Student: The target is a cytidine deaminase from Actinomycetota: MKRVSENEKLQILAKSTAIRLERSQGAAVRDLTGRTYVATNVSLPSLTLDALEATLAAAISSGASGIEAFSIWGEPASARALTAMNEFAPQAEQV

The starting nanobody, numbered sequentially along its chain, is: QVQLQESGGGLVQPGGSLRLSCAASGTLSSIISLGWYRQAPGKERELVASIGSIGSTWYAESVEGRFTISRDNVKNTLYLQMNSLKPEDTAMYYCRDRYGSSWGQGTQVTVSS

The predicted pose of the binder on its target:
Amino acid sequence: MKRVSENEKLQILAKSTAIRLERSQGAAVRDLTGRTYVATNVSLPSLTLDALEATLAAAISSGASGIEAFSIWGEPASARALTAMNEFAPQAEQV
Amino acid sequence: QVQLQESGGGLVQPGGSLRLSCAASGTLSSIISLGWYRQAPGKERELVASIGSIGSTWYAESVEGRFTISRDNVKNTLYLQMNSLKPEDTAMYYCRDRYGSSWGQGTQVTVSS
């Protein structure tokens, strides 16, 4: 019940951040302490990240020890992003 | 999309062993995260074990040391070896592409004295 509500929040955040910034992809992750991180894809000539990569990097660099759940809106996550998610948080559920 | 089919369930006494199989219609090694889930009557489905594309594994605390997830790329099959089975392990077991959207029919495991 409460987890369903928190997972819906992730879905909303992933979508709203991408739409607001007019980007092709959004992602939201919730770490094991309940903290949420949000990002869109990044497209610079010298730096290309999909939304999940950007969001995961923010969580890891902020000291997260794992991810409980994550959501992606728009274009699907890259294989590189999902591989990194599985490495860091093999129990994380995509919602 | 790779389709997955569970088999190998059955009735077993406490302390016994079973090996569950999950046959894939496509290339199993292309799936980034594979998992076994279980659902006991009246309970929510829970992740039991996962294996990543590079072979890294994860186990729920309730089964660690007793269950082993593995895959055989020649047979294109995911396995769950279940040892030292307890009545609490009684459930319908499902294999799944963890970042996919579909569930199979499952295979029933019943542990009773």
């Amino acid at each position: 019940m409460k987890r369903v509500s928190e997972n819906e929040k992730l879905q909303i955040l992933a979508k709203s951040t991408a739409i607001r910034l007019e980007r092709s992809q959004g992602a939201a992750v919730r770490d094991l302490t309940g903290r949420t991180y949000v990002a869109t894809n990044v497209s610079l000539p010298s730096l290309t990240l999909d939304a999940l990569e950007a969001t995961l990097a923010a969580a890891i660099s902020s000291g997260a020890s794992g991810i409980e759940a994550f959501s992606i809106w728009g274009e699907p996550a890259s294989a590189r992003a999902l591989t990194a998610m599985n490495e860091f948080a093999p129990q994380a559920e995509q919602v | 999309q790779v389709q997955l089919q569970e088999s190998g369930g059955g009735l077993v006494q406490p302390g016994g062993s079973l090996r569950l199989s999950c046959a894939a219609s496509g290339t199993l090694s292309s799936i980034i995260s594979l998992g076994w889930y279980r659902q006991a009557p009246g309970k929510e489905r829970e992740l039991v074990a996962s294996i990543g594309s590079i072979g890294s594994t994860w186990y729920a605390e309730s089964v660690e040391g007793r269950f082993t997830i593995s895959r055989d790329n020649v047979k294109n099959t995911l396995y769950l070896q279940m040892n030292s089975l307890k009545p609490e392990d009684t459930a319908m077991y499902y294999c799944r592409d963890r970042y996919g959207s579909s569930w199979g029919q499952g295979t029933q495991v019943t542990v009773s004295s």

Where do they meet?

Tutor: At a target helix spanning A79 to N86, the loop from P90 to Q94, and F70 on a strand. All structures and outcomes here are model predictions, untested by experiment.

Student: In the first trial, does S50→F with G52→D strengthen, weaken or preserve binding?

Tutor: Weakens it greatly, by this estimate. In CDR2, S50 hydrogen-bonds to the target's P90 backbone and G52 grazes its N86. The variant has no reliable pose, perhaps because larger side chains crowd this spot.

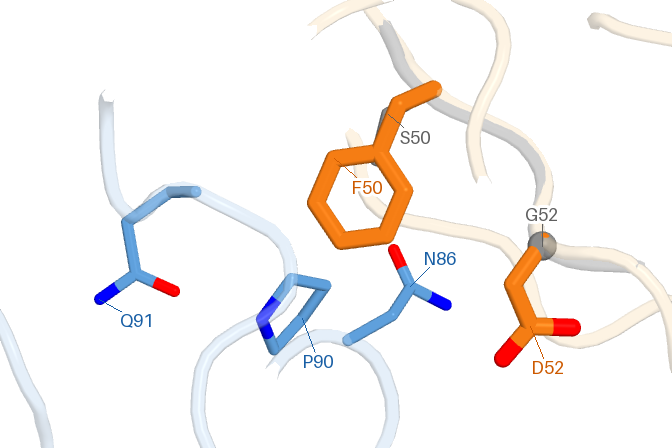
S50→F and G52→D overlaid on the earlier pose near target N86 and P90, with old side chains gray, new ones orange and target residues blue. Only one of the repeated predictions is pictured each time, with dashes for its possible hydrogen bonds; the text counts only contacts that most of the models share.

Student: How would I32→M, S33→K and G52→D change engagement?

Tutor: Predicted engagement falls sharply, with no dependable placement. In CDR1, I32 originally rests against the target's A79, L82 and T83, and S33 hydrogen-bonds to its N86. Longer side chains may not fit there.

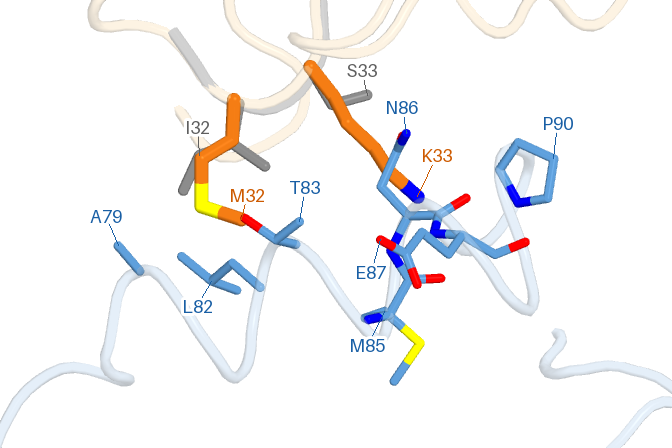
I32→M and S33→K overlaid on the earlier pose near target L82 and N86.

Student: Suppose we introduce I32→F, S50→R and Y99→Q?

Tutor: Binding would probably weaken severely, and no convincing complex forms. Y99, in CDR3, lies against the target's F70 and L82, hydrophobic partners that should suit a ring better than glutamine, though the other mutations may contribute.

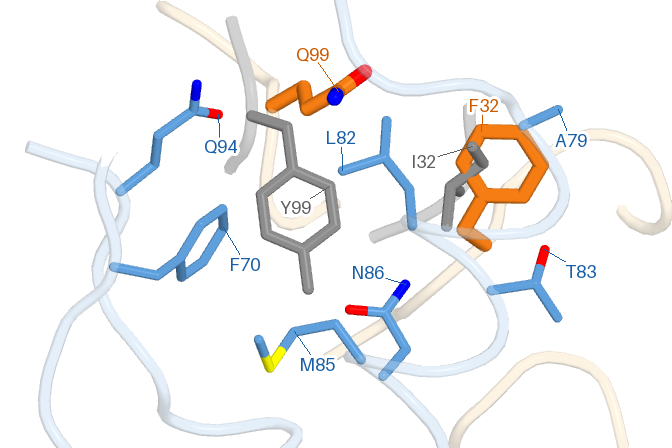
I32→F and Y99→Q near target F70 and L82.

Student: My colleague thinks W58→Y with R98→Q binds more poorly than the best design so far. True?

Tutor: Yes, far more poorly in the model. Y58, in CDR2, retains tryptophan's packing on the target's P90 and Q91. R98, in CDR3, hydrogen-bonds to the target backbone from P90 to A92 and forms a salt bridge with E93. Neutral Q98 keeps the P90 bond and adds a backbone bond to Q94, but loses the rest. Framework Y37 also releases the target's E93.

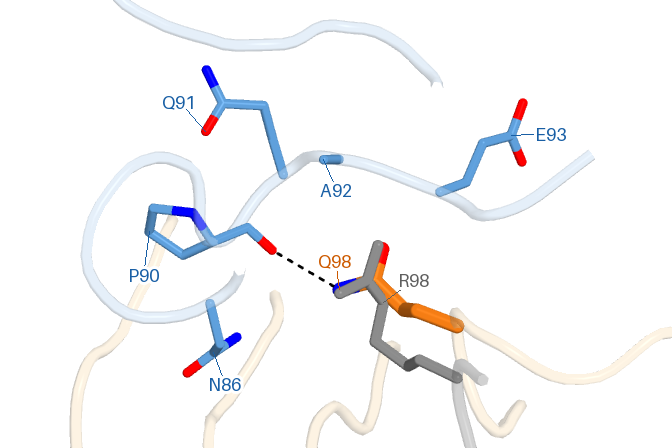
R98→Q near target P90 through E93.

Student: Which direction does binding move with S33→R, S53→R and I54→T?

Tutor: Steeply downward, by prediction, leaving no trustworthy pose. In CDR2, S53 and I54 only brush the target's T83 and E87, respectively. Arginine may be too long to replace S33 beside the target's N86.

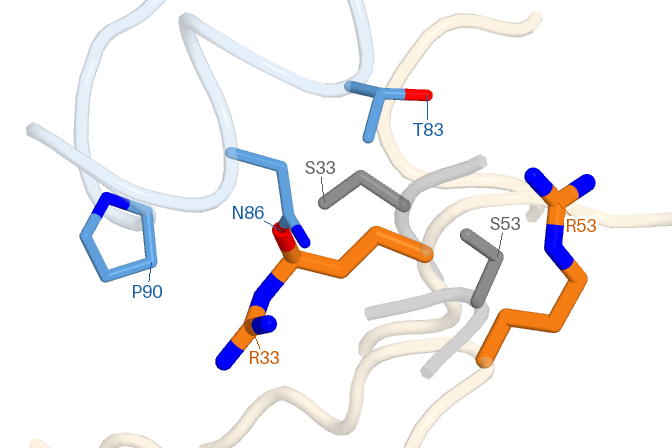
S33→R and S53→R near target T83 and N86.

Student: Does the S33→A, R98→Q, S101→T variant bind more tightly?

Tutor: No; modelled binding is much weaker, and its placement is uncertain. Alanine removes the hydroxyl available to the target's N86, and glutamine removes the charge facing its E93. S101, in CDR3, has no lasting contact to lose.

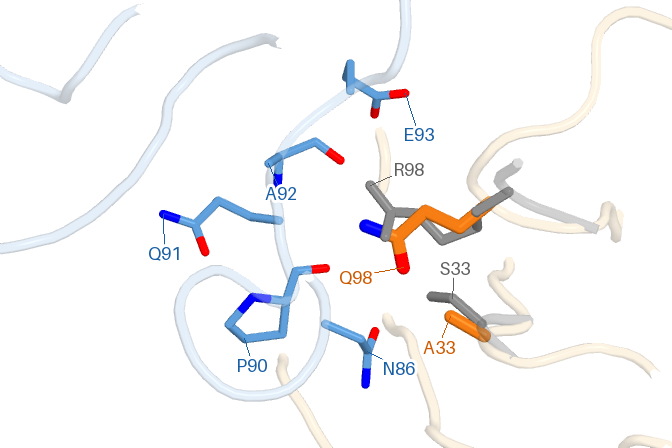
R98→Q and S33→A overlaid on the earlier pose near target N86 and E93.

Student: What is your estimate for I32→Y, S53→L and R98→K?

Tutor: Much weaker predicted binding, without a settled pose. Lysine keeps the charge but cannot reproduce arginine's spread of hydrogen bonds, while tyrosine and leucine add bulk beside the target helix.

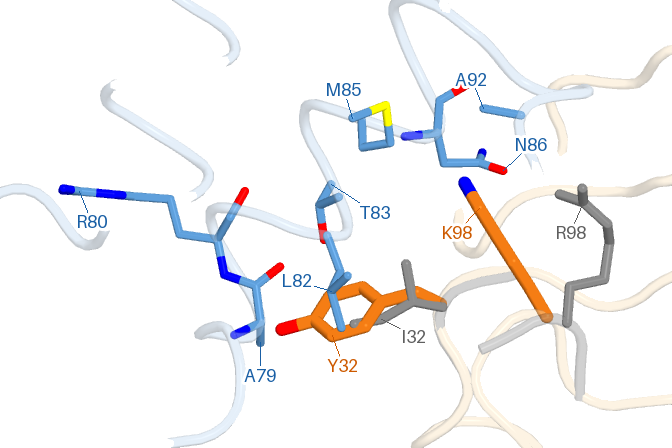
R98→K and I32→Y overlaid on the earlier pose near target L82, N86 and A92.

Student: How would G52→N with W58→V change engagement?

Tutor: It weakens predicted engagement. V58 still touches the target's P90 and Q91, and both N52 and Y99 gain hydrogen bonds to its N86. However, S33 and S50 lose their hydrogen bonds, and I32 leaves the target's T83. The new bonds apparently fail to compensate.

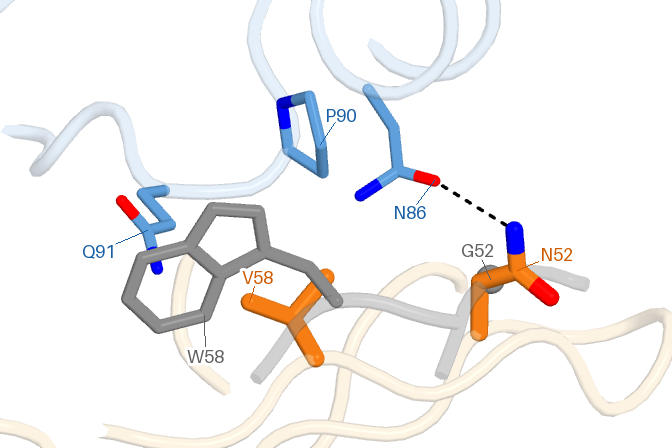
W58→V and G52→N near target N86, P90 and Q91.

Student: Suppose we introduce S53→P and Y99→I?

Tutor: Binding would probably drop heavily; no credible arrangement emerges. Proline constrains CDR2, and isoleucine, although hydrophobic, may lack tyrosine's reach toward the target's F70 and L82.

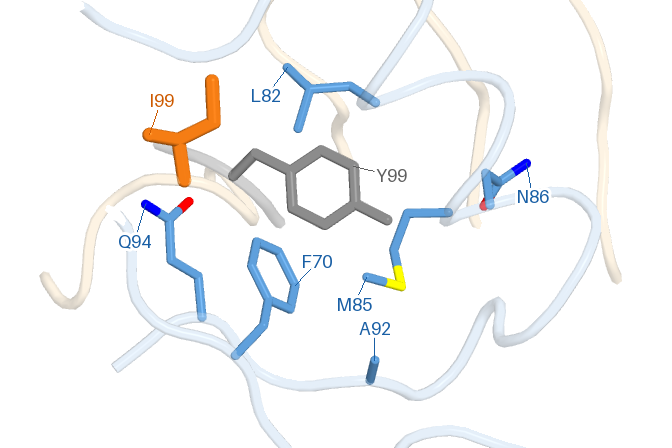
Y99→I near target F70 and L82.

Student: Is my colleague right that S33→F, G52→I and Y99→F bind more poorly?

Tutor: Yes, far more poorly by this estimate, with the pose unresolved. F99 keeps the ring, but the other mutations put bulky hydrophobic groups beside the target's polar N86, so we cannot single out the missing tyrosine hydroxyl.

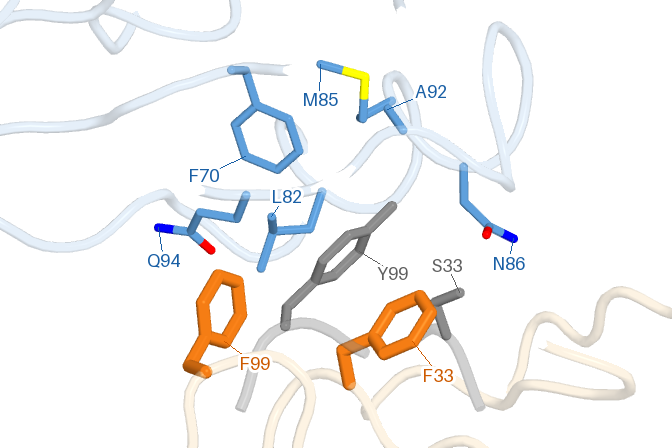
Y99→F and S33→F near target F70, L82 and N86.

Student: Which way does binding move with S50→Y and I54→K?

Tutor: Far downward in the model, with no reliable placement. Tyrosine offers a hydroxyl, but probably too far out to mimic serine's bond to the target's P90. Lysine's possible attraction to the target's E87 brings no rescue.

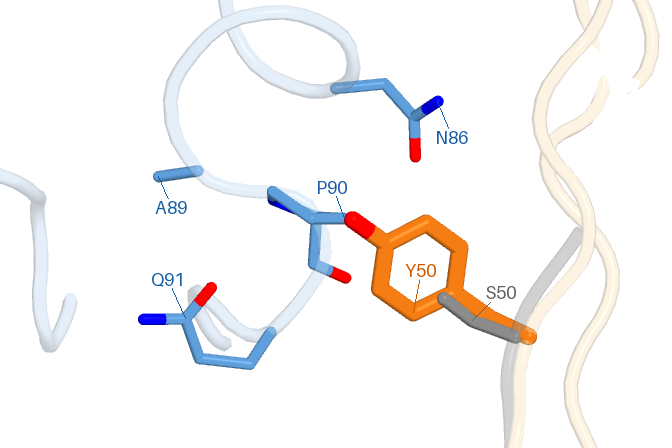
S50→Y overlaid on the earlier pose near target P90 and Q91.

Student: Does the I32→T, I54→F, R98→N variant bind more tightly?

Tutor: Yes, it is predicted to, and it becomes the best design so far. T32 trades isoleucine's packing for a backbone hydrogen bond to the target's N86, while neighboring I31 takes over against A79 and L82. F54 now lies on the target's T83. N98 gives up arginine's salt bridge and loop bonds, instead resting on the target's E93 and pairing backbone to backbone with Q94.

S33 switches its bond from the target's N86 to the P90 backbone, and Y37 releases E93. The interface seems to resettle as a whole, so no single mutation earns the credit.

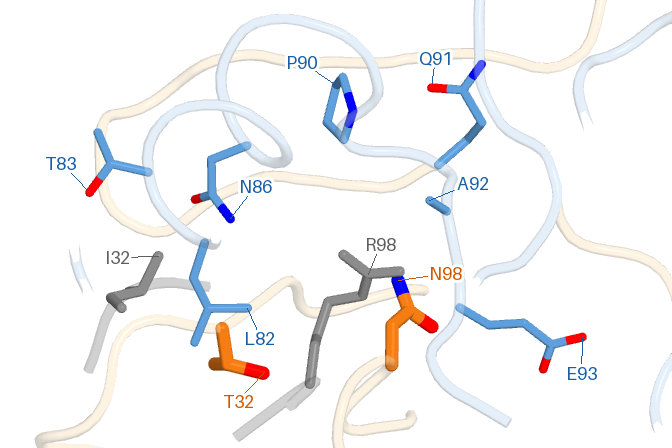
R98→N and I32→T near target L82, N86 and E93.

Student: With those three carried forward, does S50→H plus W58→V strengthen, weaken or preserve binding?

Tutor: Weakens it greatly, by this estimate, leaving no dependable pose. S50 now only skims the target's P90 and Q91, yet histidine may still crowd them. Valine also removes the ring covering Q91.

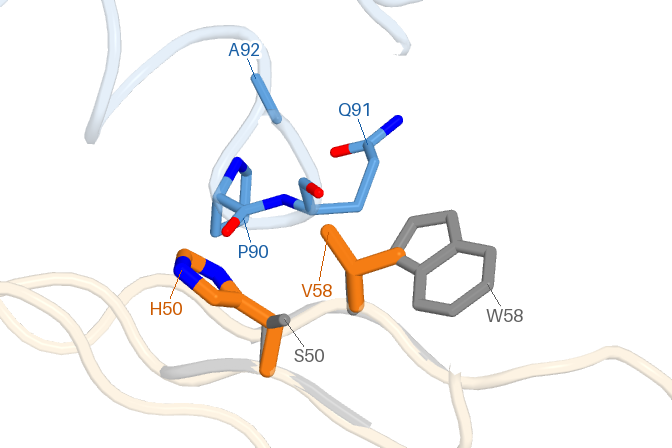
W58→V and S50→H overlaid on the earlier pose near target P90 and Q91.

Student: How would W58→Y with N98→P change engagement?

Tutor: Predicted engagement collapses, and the pose becomes uncertain. Proline lacks a backbone NH and restricts the chain, which could disrupt the pairing of position 98 with the target's Q94.

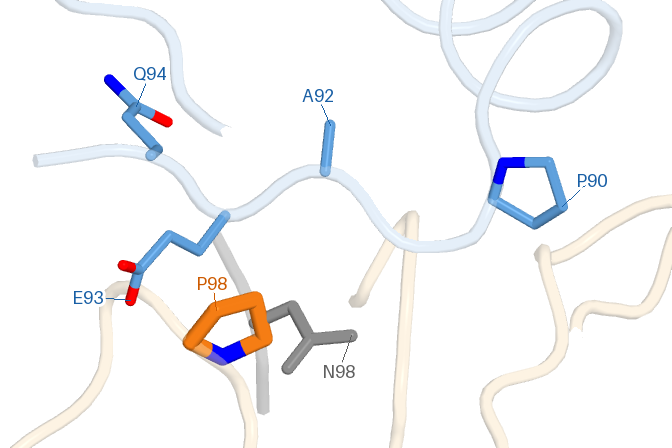
N98→P overlaid on the earlier pose near target E93 and Q94.

Student: Suppose we introduce F54→L, S56→V and Y99→P?

Tutor: Binding would probably weaken drastically, with no convincing complex. Y99 now touches the target's F70, L82 and Q94 and hydrogen-bonds to N86, a span proline cannot cover. In CDR2, valine removes the S56 hydroxyl near the target's N86 backbone, and leucine removes the ring on T83.

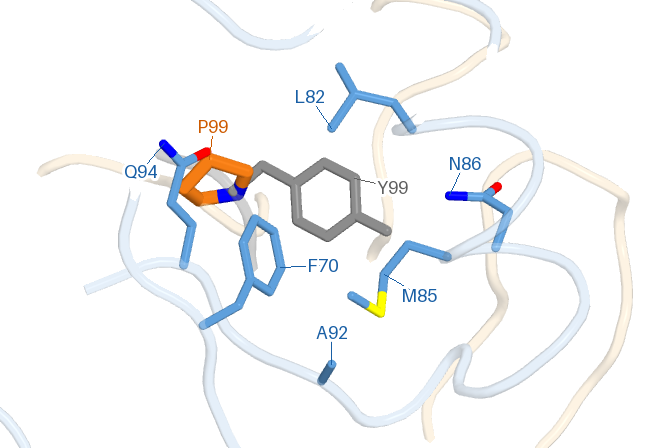
Y99→P overlaid on the earlier pose near target F70, L82 and N86.

Student: My colleague expects T32→R with T57→S to bind more poorly. Do you agree?

Tutor: Yes, the model has it far weaker and cannot place it reliably. T57, in CDR2, hardly reaches the target's P90. T32 bonds to the target's N86 through its backbone, and arginine's bulk may disturb that close approach.

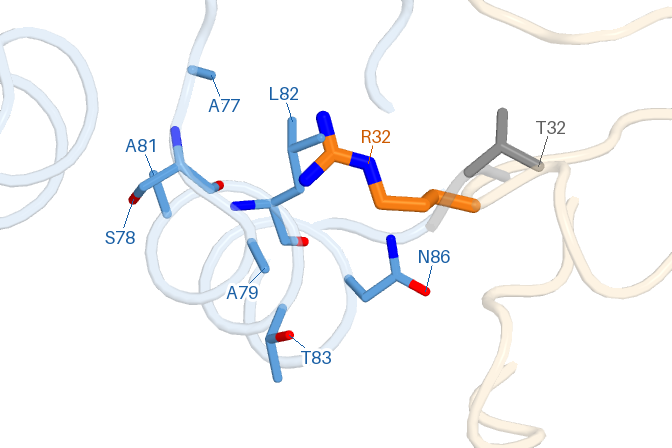
T32→R overlaid on the earlier pose near target A79, L82 and N86.

Student: Which direction does binding move with S53→W, R96→K and N98→F?

Tutor: Sharply downward, by prediction, with no settled pose. Lysine preserves the charge that R96, in CDR3, pairs with the target's E93. The large rings may instead upset the backbone bonds of S53 to the target's N86 and of N98 to its Q94.

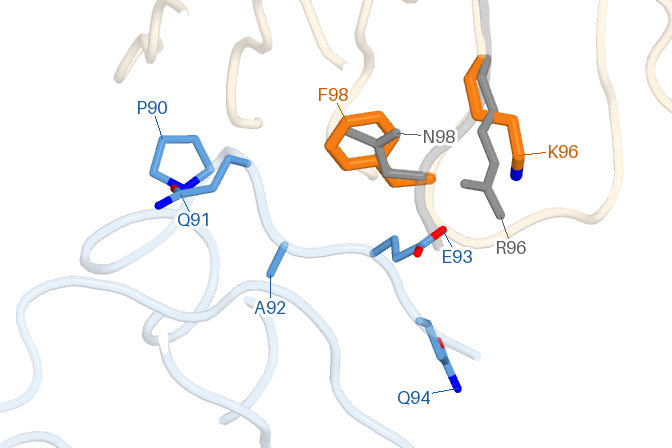
N98→F and R96→K overlaid on the earlier pose near target E93 and Q94.

Student: Does the G52→S, F54→I, W58→Y variant bind more tightly?

Tutor: No; computed binding is much weaker, and no trustworthy pose appears. Serine adds a side chain close to the target's N86 and P90, and isoleucine removes the ring on T83. The earlier contacts cannot show which mutation matters most.

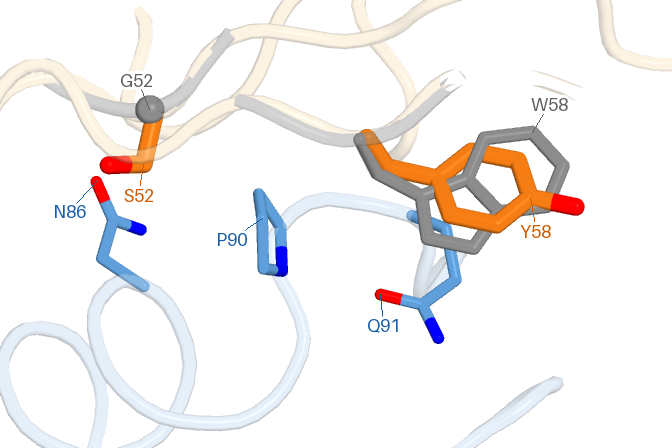
W58→Y and G52→S overlaid on the earlier pose near target N86, P90 and Q91.

Student: What is your estimate for W58→F with R96→K?

Tutor: It strengthens predicted binding, and both mutations are kept. F58 rests on the target's Q91 as tryptophan does, and K96 maintains the salt bridge to its E93. These unchanged contacts do not explain the gain.

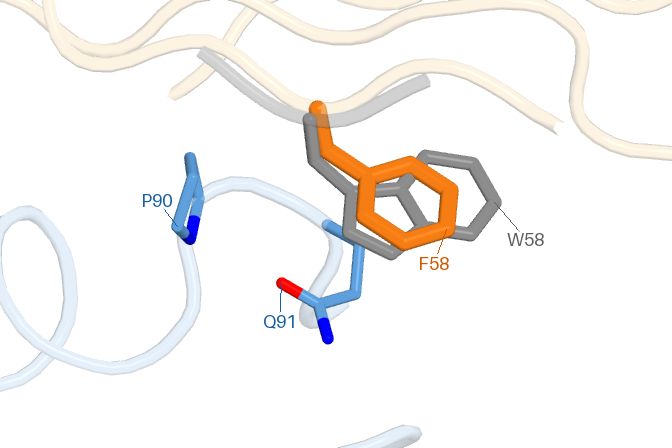
W58→F near target P90 and Q91.

Student: Which design is best overall?

Tutor: That one, carrying I32→T, I54→F, W58→F, R96→K and R98→N. Its modelled interface is confident, and its predicted binding is far better than the starting design's.

Its sequence is: QVQLQESGGGLVQPGGSLRLSCAASGTLSSITSLGWYRQAPGKERELVASIGSFGSTFYAESVEGRFTISRDNVKNTLYLQMNSLKPEDTAMYYCKDNYGSSWGQGTQVTVSS

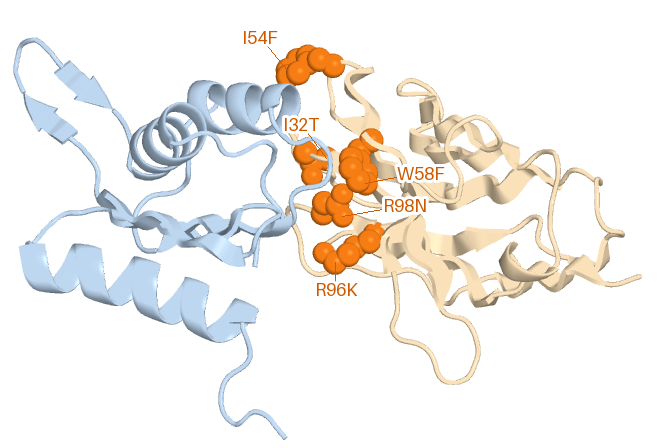
The final complex, with the target pale blue, the binder pale orange and side chains differing from the start as orange spheres.

Student: What does this target want from a binder?

Tutor: The predictions favor hydrophobic cover for the target's helix and F70: I31 on A79 and L82, F54 on T83, and Y99 on F70 and L82. They favor hydrogen bonds around the target's N86, from Y99 and the small polar T32, S53 and S56. Along the target loop, they favor S33 bonding to P90, framework L47 and aromatic F58 against Q91, a positive charge at 96 for E93, and N98 pairing with Q94.

They disfavor bulkier residues at binder positions 32, 33, 50, 52 and 53, proline at 53, 98 or 99, and replacing Y99. Since every trial combines mutations, these individual preferences remain inferences.